The target is a HEAT repeat domain-containing protein from Cystobacterineae, and the sequence used here may be one domain of it. Its binding site spans several helices and loops, mixing aromatic side chains with charged and polar ones.

Target sequence: MARHRWRKREIHPARLAMLERALRGGDPKLNPQQAAKALARTREGLRLLAQVGSSPGAPEPRQAALYEFSFTNLASWHLVLLRRVFANPHEAPDIRAQAAEALGCHYAGYRYRWQRRYRRLVEALERGLEDPAPEVRFWSIYALTCMEEAQVLPRLRLIAATDTARCPGMWTLRQEALWAIGKFEGQDLDPTTL

The binder is a 94-residue minibinder that meets this site mainly through its second and third helices.

Starting design: GVTLDELREAYKEVVKGAYRMIEIVANKGKGSGVMAHDILNEIFYLARMASLLQDIAYEKAEDDDEELEEMYDTLDELKGRLVNAYEQYKALSQ

Modelled complex:
């Protein structure tokens, strides 16, 4: 019936239950990552992913949910979740790094920079510059640069001089820091050439 | 709120950007003029915008709203392709 096209885009309860089972590792044909990717295509699935990602539980379902969820529309409660994920050192480094990228992009050009929740995010990202995981350090540099938080320049210069670690799938921390310093100086450098 | 004309304009920009990024990743970023760091950032931005525009289209649609339903479906397809392009490009970044 034509009147139910939009309800058809809502996931059928039986399919939602099957995908939730798969997300939790209970389906022989769908792994948690595949289940999360399918869930991310529906409104009800996104709500489930947010619930799984924000709740204590087995790490693989949580990591799969948070990965897919980070590509969603960033409403206020989604931003609270992403900030909490980034700040939690027990979350997987690649998920924390992805949260930093999403938050940096969202808060680029943010006008209300005096707000406590914004300043607390900046402080968390500044701590991320010294995180043991190179992915978290890398994407913290990216986020702080997009947010135009120039007070980090002395730390960026130190990273550029000392941090030769490589972010998986990207380039070195040194290269990212040099890119960021250039951005603050009005340059548009290619980090792969630095 | 967002007006229907604003939604249509934003939709056209997201679709255009998504196809551009999917093609750039298919060519491994070669000849694009877009720096590697910007490729990942743009894909991430477009995926989130596609999700936002889907929410707006869903909320505005009346029964039998073929335009907004087609818009929603196209954004859903492109969002999936953008996420795949993001993953593909990260696997190629060496």
């Amino acid at each position: 019936m034509a009147r139910h096209r939009w309800r058809k885009r809502e996931i059928h309860p039986a399919r939602l239950a099957m995908l939730e089972r798969a997300l939790r590792g209970g389906d022989p044909k769908l792994n948690p990552q595949q289940a999360a990717k399918a869930l991310a295509r529906t409104r009800e699935g996104l709500r489930l992913l947010a619930q799984v990602g924000s709740s204590p539980g087995a790490p693989e379902p949580r990591q799969a949910a948070l990965y897919e969820f980070s590509f969603t529309n960033l409403a206020s409660w989604h931003l609270v979740l992403l900030r909490r994920v980034f700040a939690n050192p027990h979350e997987a480094p690649d998920i924390r790094a992805q949260a930093a990228e999403a938050l940096g992009c969202h808060y680029a050009g943010y006008r209300y920079r005096w707000q406590r929740r914004y300043r607390r995010l900046v402080e968390a990202l500044e701590r991320g510059l010294e995180d043991p995981a190179p992915e978290v350090r890398f994407w913290s540099i990216y986020a702080l640069t997009c947010m135009e938080e120039a007070q980090v320049l002395p730390r960026l210069r130190l990273i550029a001089a000392t941090d030769t670690a490589r972010c998986p799938g990207m380039w070195t921390l040194r290269q990212e820091a040099l890119w960021a310093i250039g951005k603050f100086e009005g340059q548009d450098l290619d980090p792969t050439t630095l | 709120g967002v007006t229907l004309d604003e939604l249509r304009e934003a939709y056209k920009e997201v679709v255009k950007g998504a196809y551009r990024m999917i093609e750039i990743v298919a060519n491994k970023g070669k000849g694009s003029g877009v720096m590697a760091h910007d490729i990942l950032n743009e894909i991430f931005y477009l995926a989130r915008m596609a999700s936002l525009l889907q929410d707006i289209a869903y909320e505005k649609a009346e029964d039998d709203d073929e335009e907004l339903e087609e818009m929603y479906d196209t954004l859903d397809e492109l969002k999936g392709r953008l996420v795949n392009a993001y993953e593909q490009y990260k696997a190629l970044s060496q």

Both the complexes and the binding outcomes described here are computed, not measured. Each round makes one substitution in the binder and compares the variant with the running best, initially the starting design.

## Round 1: L68F

Leu68, in the binder's third helix, rests against the target's Trp6. Replacing it with phenylalanine leaves predicted binding about the same. The new ring contacts the same tryptophan, apparently offering nothing that leucine does not already supply, and the substitution is not kept.

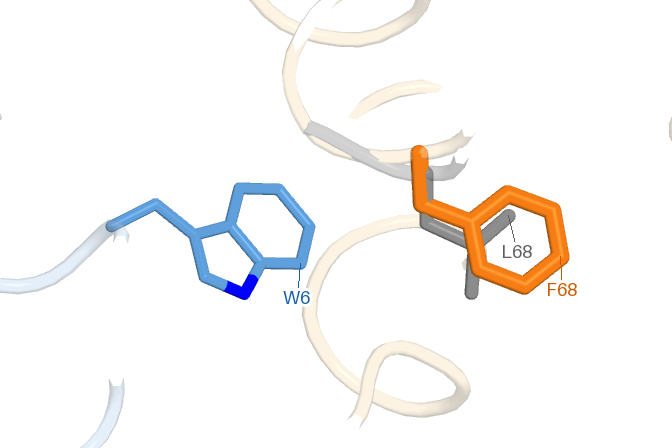
L68F beside the target's Trp6, with the old side chain in gray, the new one in orange and target residues in blue. Dashes in these pictures mark polar contacts in a single prediction; the text goes by what most predictions agree on, which may be fewer bonds.

## Round 2: N41D

In the second helix, Asn41 lies against the target's Tyr142 and hydrogen bonds to it. With aspartate here, the modelled interaction is essentially unchanged. Asp41 keeps the hydrogen bond, which suggests that a similarly sized acid can stand in for the amide. The starting design remains the running best.

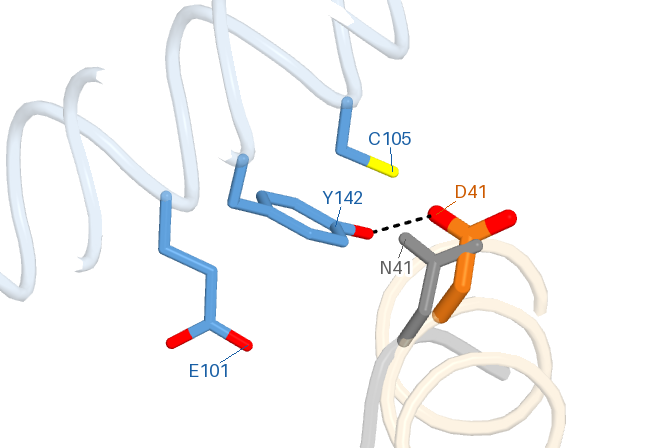
N41D with the target's Glu101, Cys105 and Tyr142.

## Round 3: E69K

This substitution reverses the charge of Glu69, a third-helix residue that forms a salt bridge with the target's Arg5 and touches its Trp6. The variant comes out level in the prediction and is set aside. Lys69 retains only the tryptophan contact, so the salt bridge seems to contribute little.

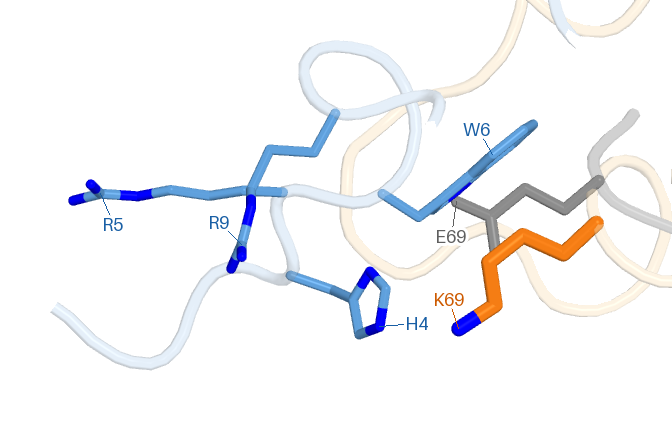
E69K with the target's His4, Arg5, Trp6 and Arg9.

## Round 4: L68M

The binder's Leu68, which contacts the target's Trp6, now becomes methionine. Predicted affinity holds steady, and leucine stays. Methionine meets the same ring, as phenylalanine does, implying that this position accepts hydrophobic side chains of several shapes.

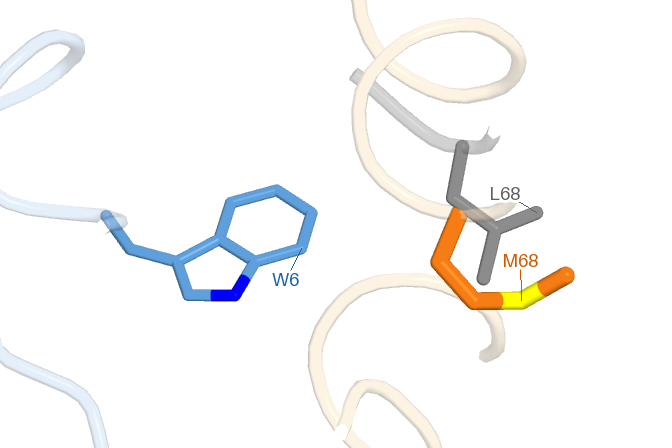
L68M next to the target's Trp6.

## Round 5: R48S

Arg48 extends from the second helix across the target's Phe71, Thr72 and Leu74. Shortening it to serine makes no appreciable difference to predicted binding. Ser48 only grazes this patch, while the binder's Lys90 gains a salt bridge with the target's Glu101. The arginine contacts may be dispensable, or the new pair may offset their loss. Arginine is retained.

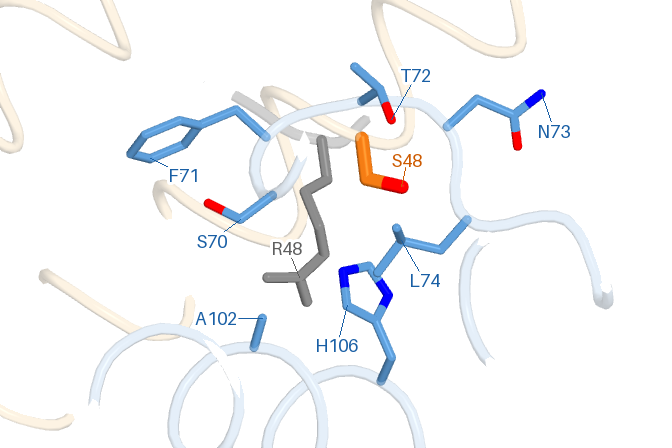
R48S with the target's Ser70 through Leu74, Ala102 and His106.

## Round 6: G80M

Gly80, in the third helix, has no consistent contact with the target. Methionine in its place is predicted to boost binding. The new side chain reaches the target's Arg41, although the binder's Ala36 loses contact with the target's Trp171. The gain probably comes from filling empty space beside the arginine, and methionine also favors a helix more than glycine does. G80M is carried forward.

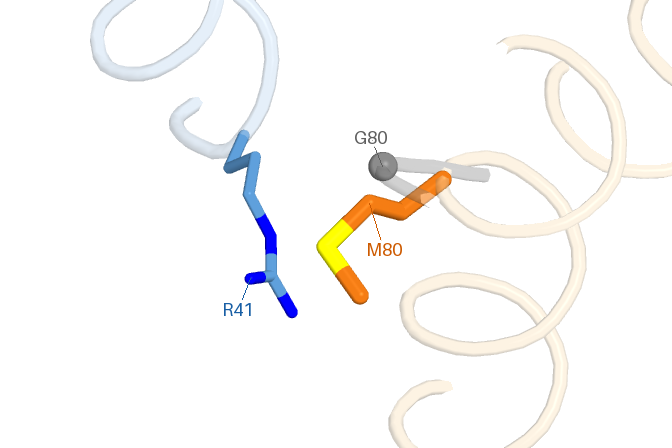
G80M beside the target's Arg41.

## Round 7: D55E

Asp55, in the second helix, forms a salt bridge with the target's Arg43. When it is lengthened to glutamate, the modelled interaction gets weaker. The bridge survives, but the binder's Leu40 and Phe44 lose their respective contacts with the target's Trp139 and Glu101, and its Asp64 pairs with the target's Arg5. The longer acid may shift how the binder sits, though the local contacts do not explain the decline. Aspartate stays.

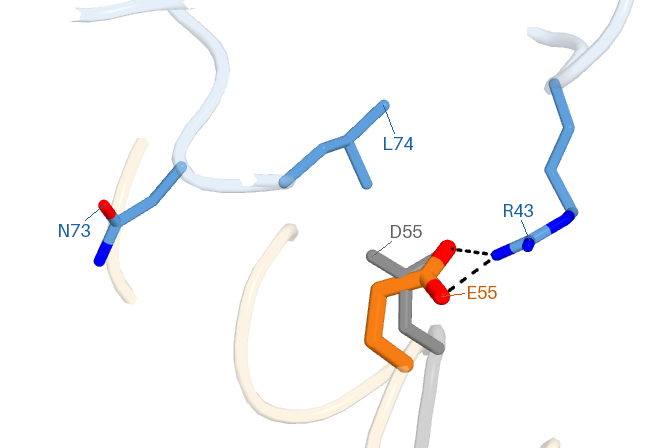
D55E with the target's Arg43, Asn73 and Leu74.

## Round 8: S93F

At the end of the third helix, Ser93 touches the target's Met170 in the running best. The phenylalanine variant comes out ahead in the prediction. Phe93 lies against the target's Trp171 and Thr192 and makes a backbone hydrogen bond to its Arg166, while the binder's Ala36 regains contact with that tryptophan. A large ring plausibly covers nonpolar surface that serine cannot reach. S93F joins G80M in the running best.

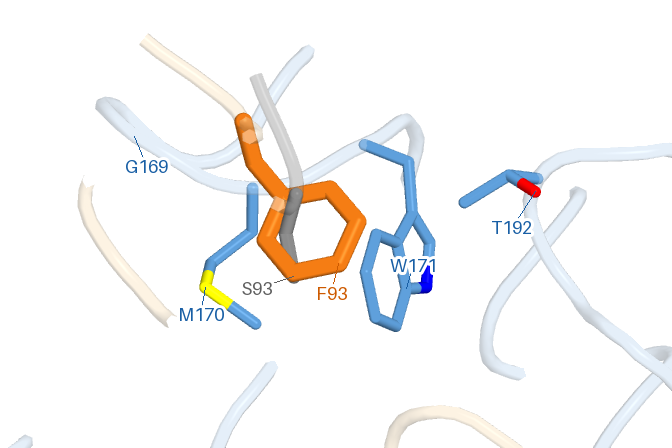
S93F with the target's Gly169, Met170, Trp171 and Thr192.

## Round 9: E87Q

Glu87, in the third helix, forms a salt bridge with the target's Lys37. It also rests on and hydrogen bonds to the target's Tyr67, close to the like-charged Glu68. With neutral glutamine, predicted affinity is far lower, and the variant is dropped.

Gln87 keeps the hydrogen bond but loses the salt bridge and the close fit against the tyrosine. Because the two side chains are nearly the same shape, the missing charge is the likeliest cause. Neither relief from the nearby acid nor a new hydrogen bond from the binder's Asn84 to the target's Lys37 appears to compensate.

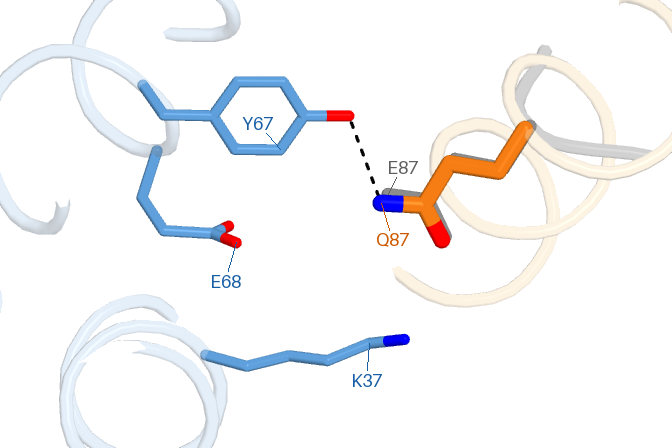
E87Q with the target's Lys37, Tyr67 and Glu68.

## Round 10: L52H

Histidine replaces Leu52, which sits in the second helix against the target's Asn73. The prediction shows no clear change. His52 adds a hydrogen bond to that asparagine, but the binder's His37 loses contact with the target's Phe138 and Trp139. These effects may cancel, and leucine is kept.

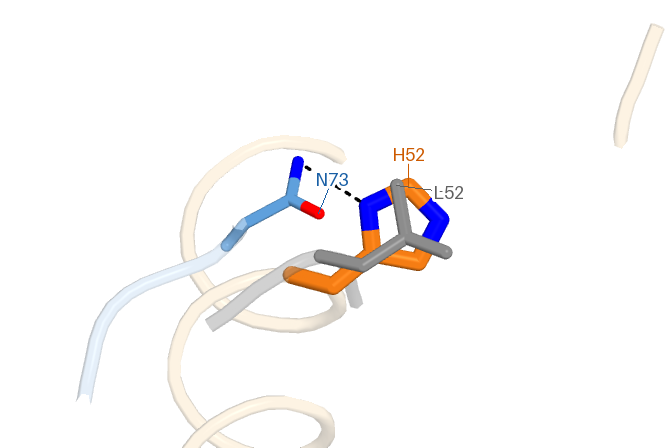
L52H next to the target's Asn73.

## Round 11: M35N

Met35, in the loop before the binder's second helix, touches the target's Leu189 and Asp190. On changing it to asparagine, the modelled interaction gets stronger. Asn35 preserves both contacts and adds hydrogen bonds to the target's Asp188 and the backbone of Leu189. Nearby, the binder's His37 gains contact with the target's Pro191. A small amide likely suits this acidic loop better than a nonpolar chain does. M35N is carried forward.

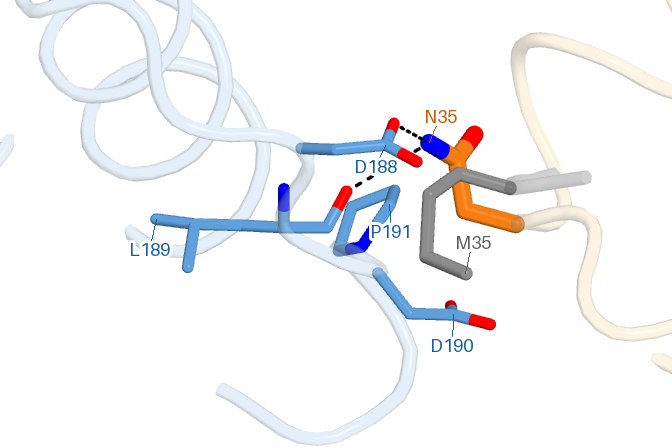
M35N with the target's Asp188, Leu189, Asp190 and Pro191.

## Round 12: Q94Y

The binder's C-terminal residue, Gln94, only brushes the target's Arg166 and Gly169. Tyrosine here is predicted neither to boost nor to diminish binding, and is not adopted. It settles more closely against that glycine, but such a contact may be worth little at a potentially mobile chain end.

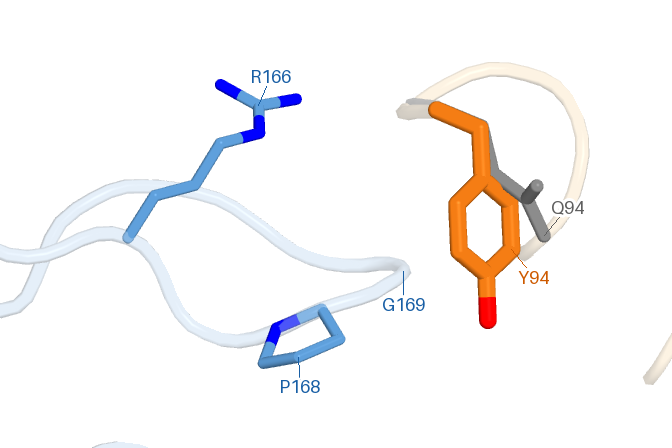
Q94Y with the target's Arg166, Pro168 and Gly169.

## Round 13: Q94I

The same Gln94, loosely touching the target's Arg166 and Gly169, is changed to isoleucine. Predicted affinity is about equal to that of the running best, so glutamine remains. Ile94 makes only glancing contact with the glycine. Together with the tyrosine result, this suggests that hydrophobic bulk finds little to grip here.

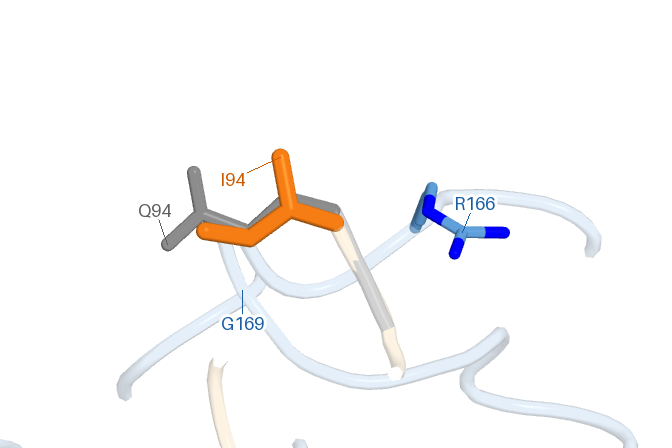
Q94I with the target's Arg166 and Gly169.

## Round 14: N41R

Arginine takes the place of the binder's Asn41, a hydrogen-bond partner of the target's Tyr142. The variant roughly ties with the running best in the prediction and is not kept. Arg41 gives up the hydrogen bond and lies near the target's Lys183, another positive charge. Since aspartate is also tolerated, neither that bond nor a particular charge seems essential here.

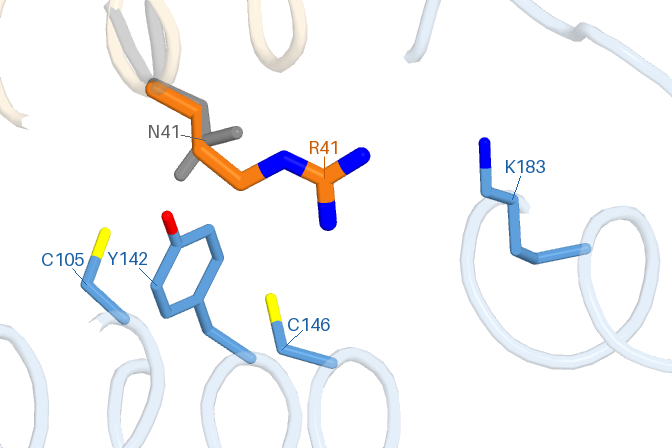
N41R with the target's Cys105, Tyr142, Cys146 and Lys183.

## Round 15: F44K

Phe44, in the second helix, contacts the target's Ser70, Phe71, Ala102 and Cys105. Exchanging it for lysine is predicted to boost binding. Lys44 still touches the target's Phe71 and Cys105, and adds a salt bridge with its Glu101 and a hydrogen bond to its Tyr142. Lysine probably suits this mixed surface because its hydrocarbon stem preserves some packing while its charged tip satisfies polar partners.

Changes elsewhere may also matter. The binder's Asp38 gains a hydrogen bond to the target's Trp179 and a salt bridge with its Lys183, while the binder's Asp55 loses its bridge to the target's Arg43. F44K enters the running best.

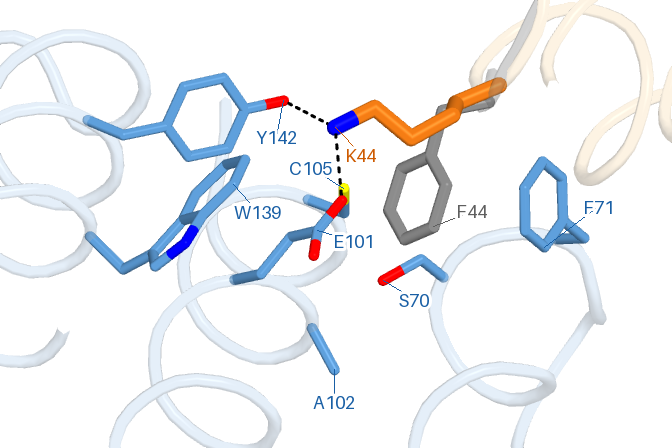
F44K amid target residues including Phe71, Glu101, Cys105 and Tyr142.

## Round 16: D76E

In the third helix, Asp76 forms a salt bridge with the target's Arg41. Extending it to glutamate leaves the modelled interaction about as strong as before. Glu76 keeps the bridge and lies along the arginine, but the binder's Met80 loses its own contact there. One contact apparently replaces another, and aspartate is retained.

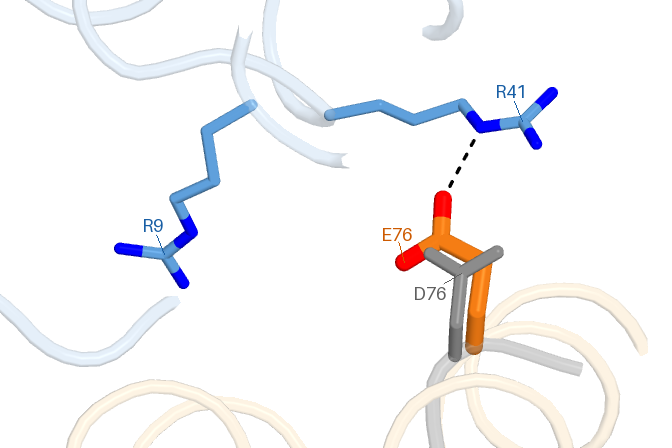
D76E with the target's Arg9 and Arg41.

## Round 17: D64W

Asp64, in the loop between the binder's second and third helices, has no lasting target contact. Tryptophan here has no evident effect on predicted affinity and is set aside. Its ring reaches the target's Arg5, in a contact that may be too exposed or flexible to help.

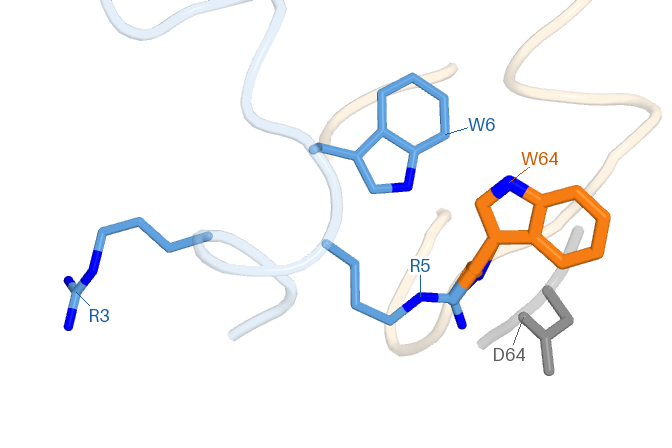
D64W with the target's Arg3, Arg5 and Trp6.

## Round 18: Y72F

Tyr72, in the third helix, leans on the target's Trp6 and Arg9. Phenylalanine, which lacks the hydroxyl, comes out even in the prediction. Both contacts persist, suggesting that the ring is what supplies them. The running best is unchanged.

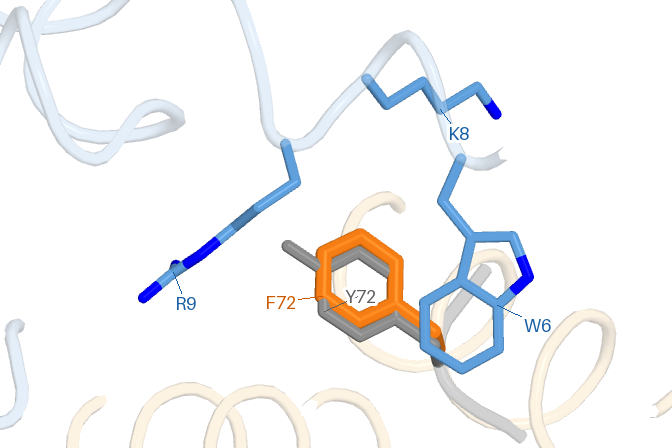
Y72F with the target's Trp6, Lys8 and Arg9.

## Overall best and interface preferences

The best design in the series is the round 15 variant, which carries M35N, F44K, G80M and S93F. It comes out far ahead of the starting design in the prediction, and its interface is modelled with confidence.

Final design: GVTLDELREAYKEVVKGAYRMIEIVANKGKGSGVNAHDILNEIKYLARMASLLQDIAYEKAEDDDEELEEMYDTLDELKMRLVNAYEQYKALFQ

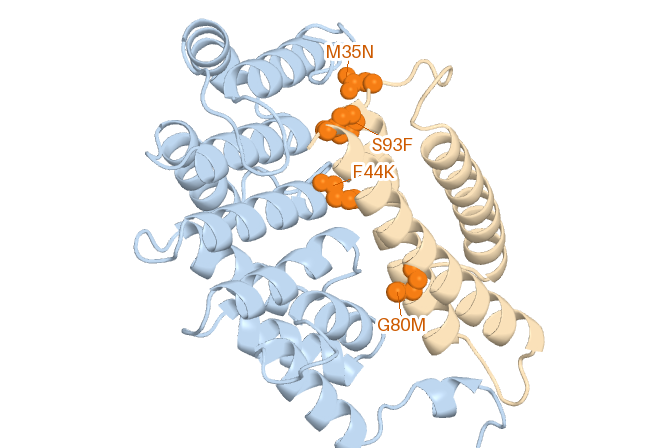
The whole final complex, with the target in pale blue, the binder in pale orange and side chains that differ from the start as orange spheres.

The predictions favor a binder that matches two particular target charges, with glutamate at position 87 facing the target's Lys37 and lysine at 44 facing its Glu101. They also favor a small hydrogen-bonding amide at binder position 35 beside the target's acidic loop, a long nonpolar side chain at 80 against the target's Arg41, and an aromatic ring at 93 against its Trp171. The binder's His37 and Tyr86 sit among target aromatics and hydrogen bond to target glutamates, but their importance is untested.

The changes to avoid, according to the predictions, are neutralizing the binder's Glu87 and, less severely, lengthening its Asp55. Binder positions 41, 48, 52, 64, 68, 69, 72, 76 and 94 tolerate the substitutions tried without benefiting, even where a contact is added. Extra bulk is therefore favored only selectively, where small helical residues leave target surface uncovered, while the acidic patches beside binder positions 35 and 44 are predicted to prefer polar or positive partners to hydrophobic ones.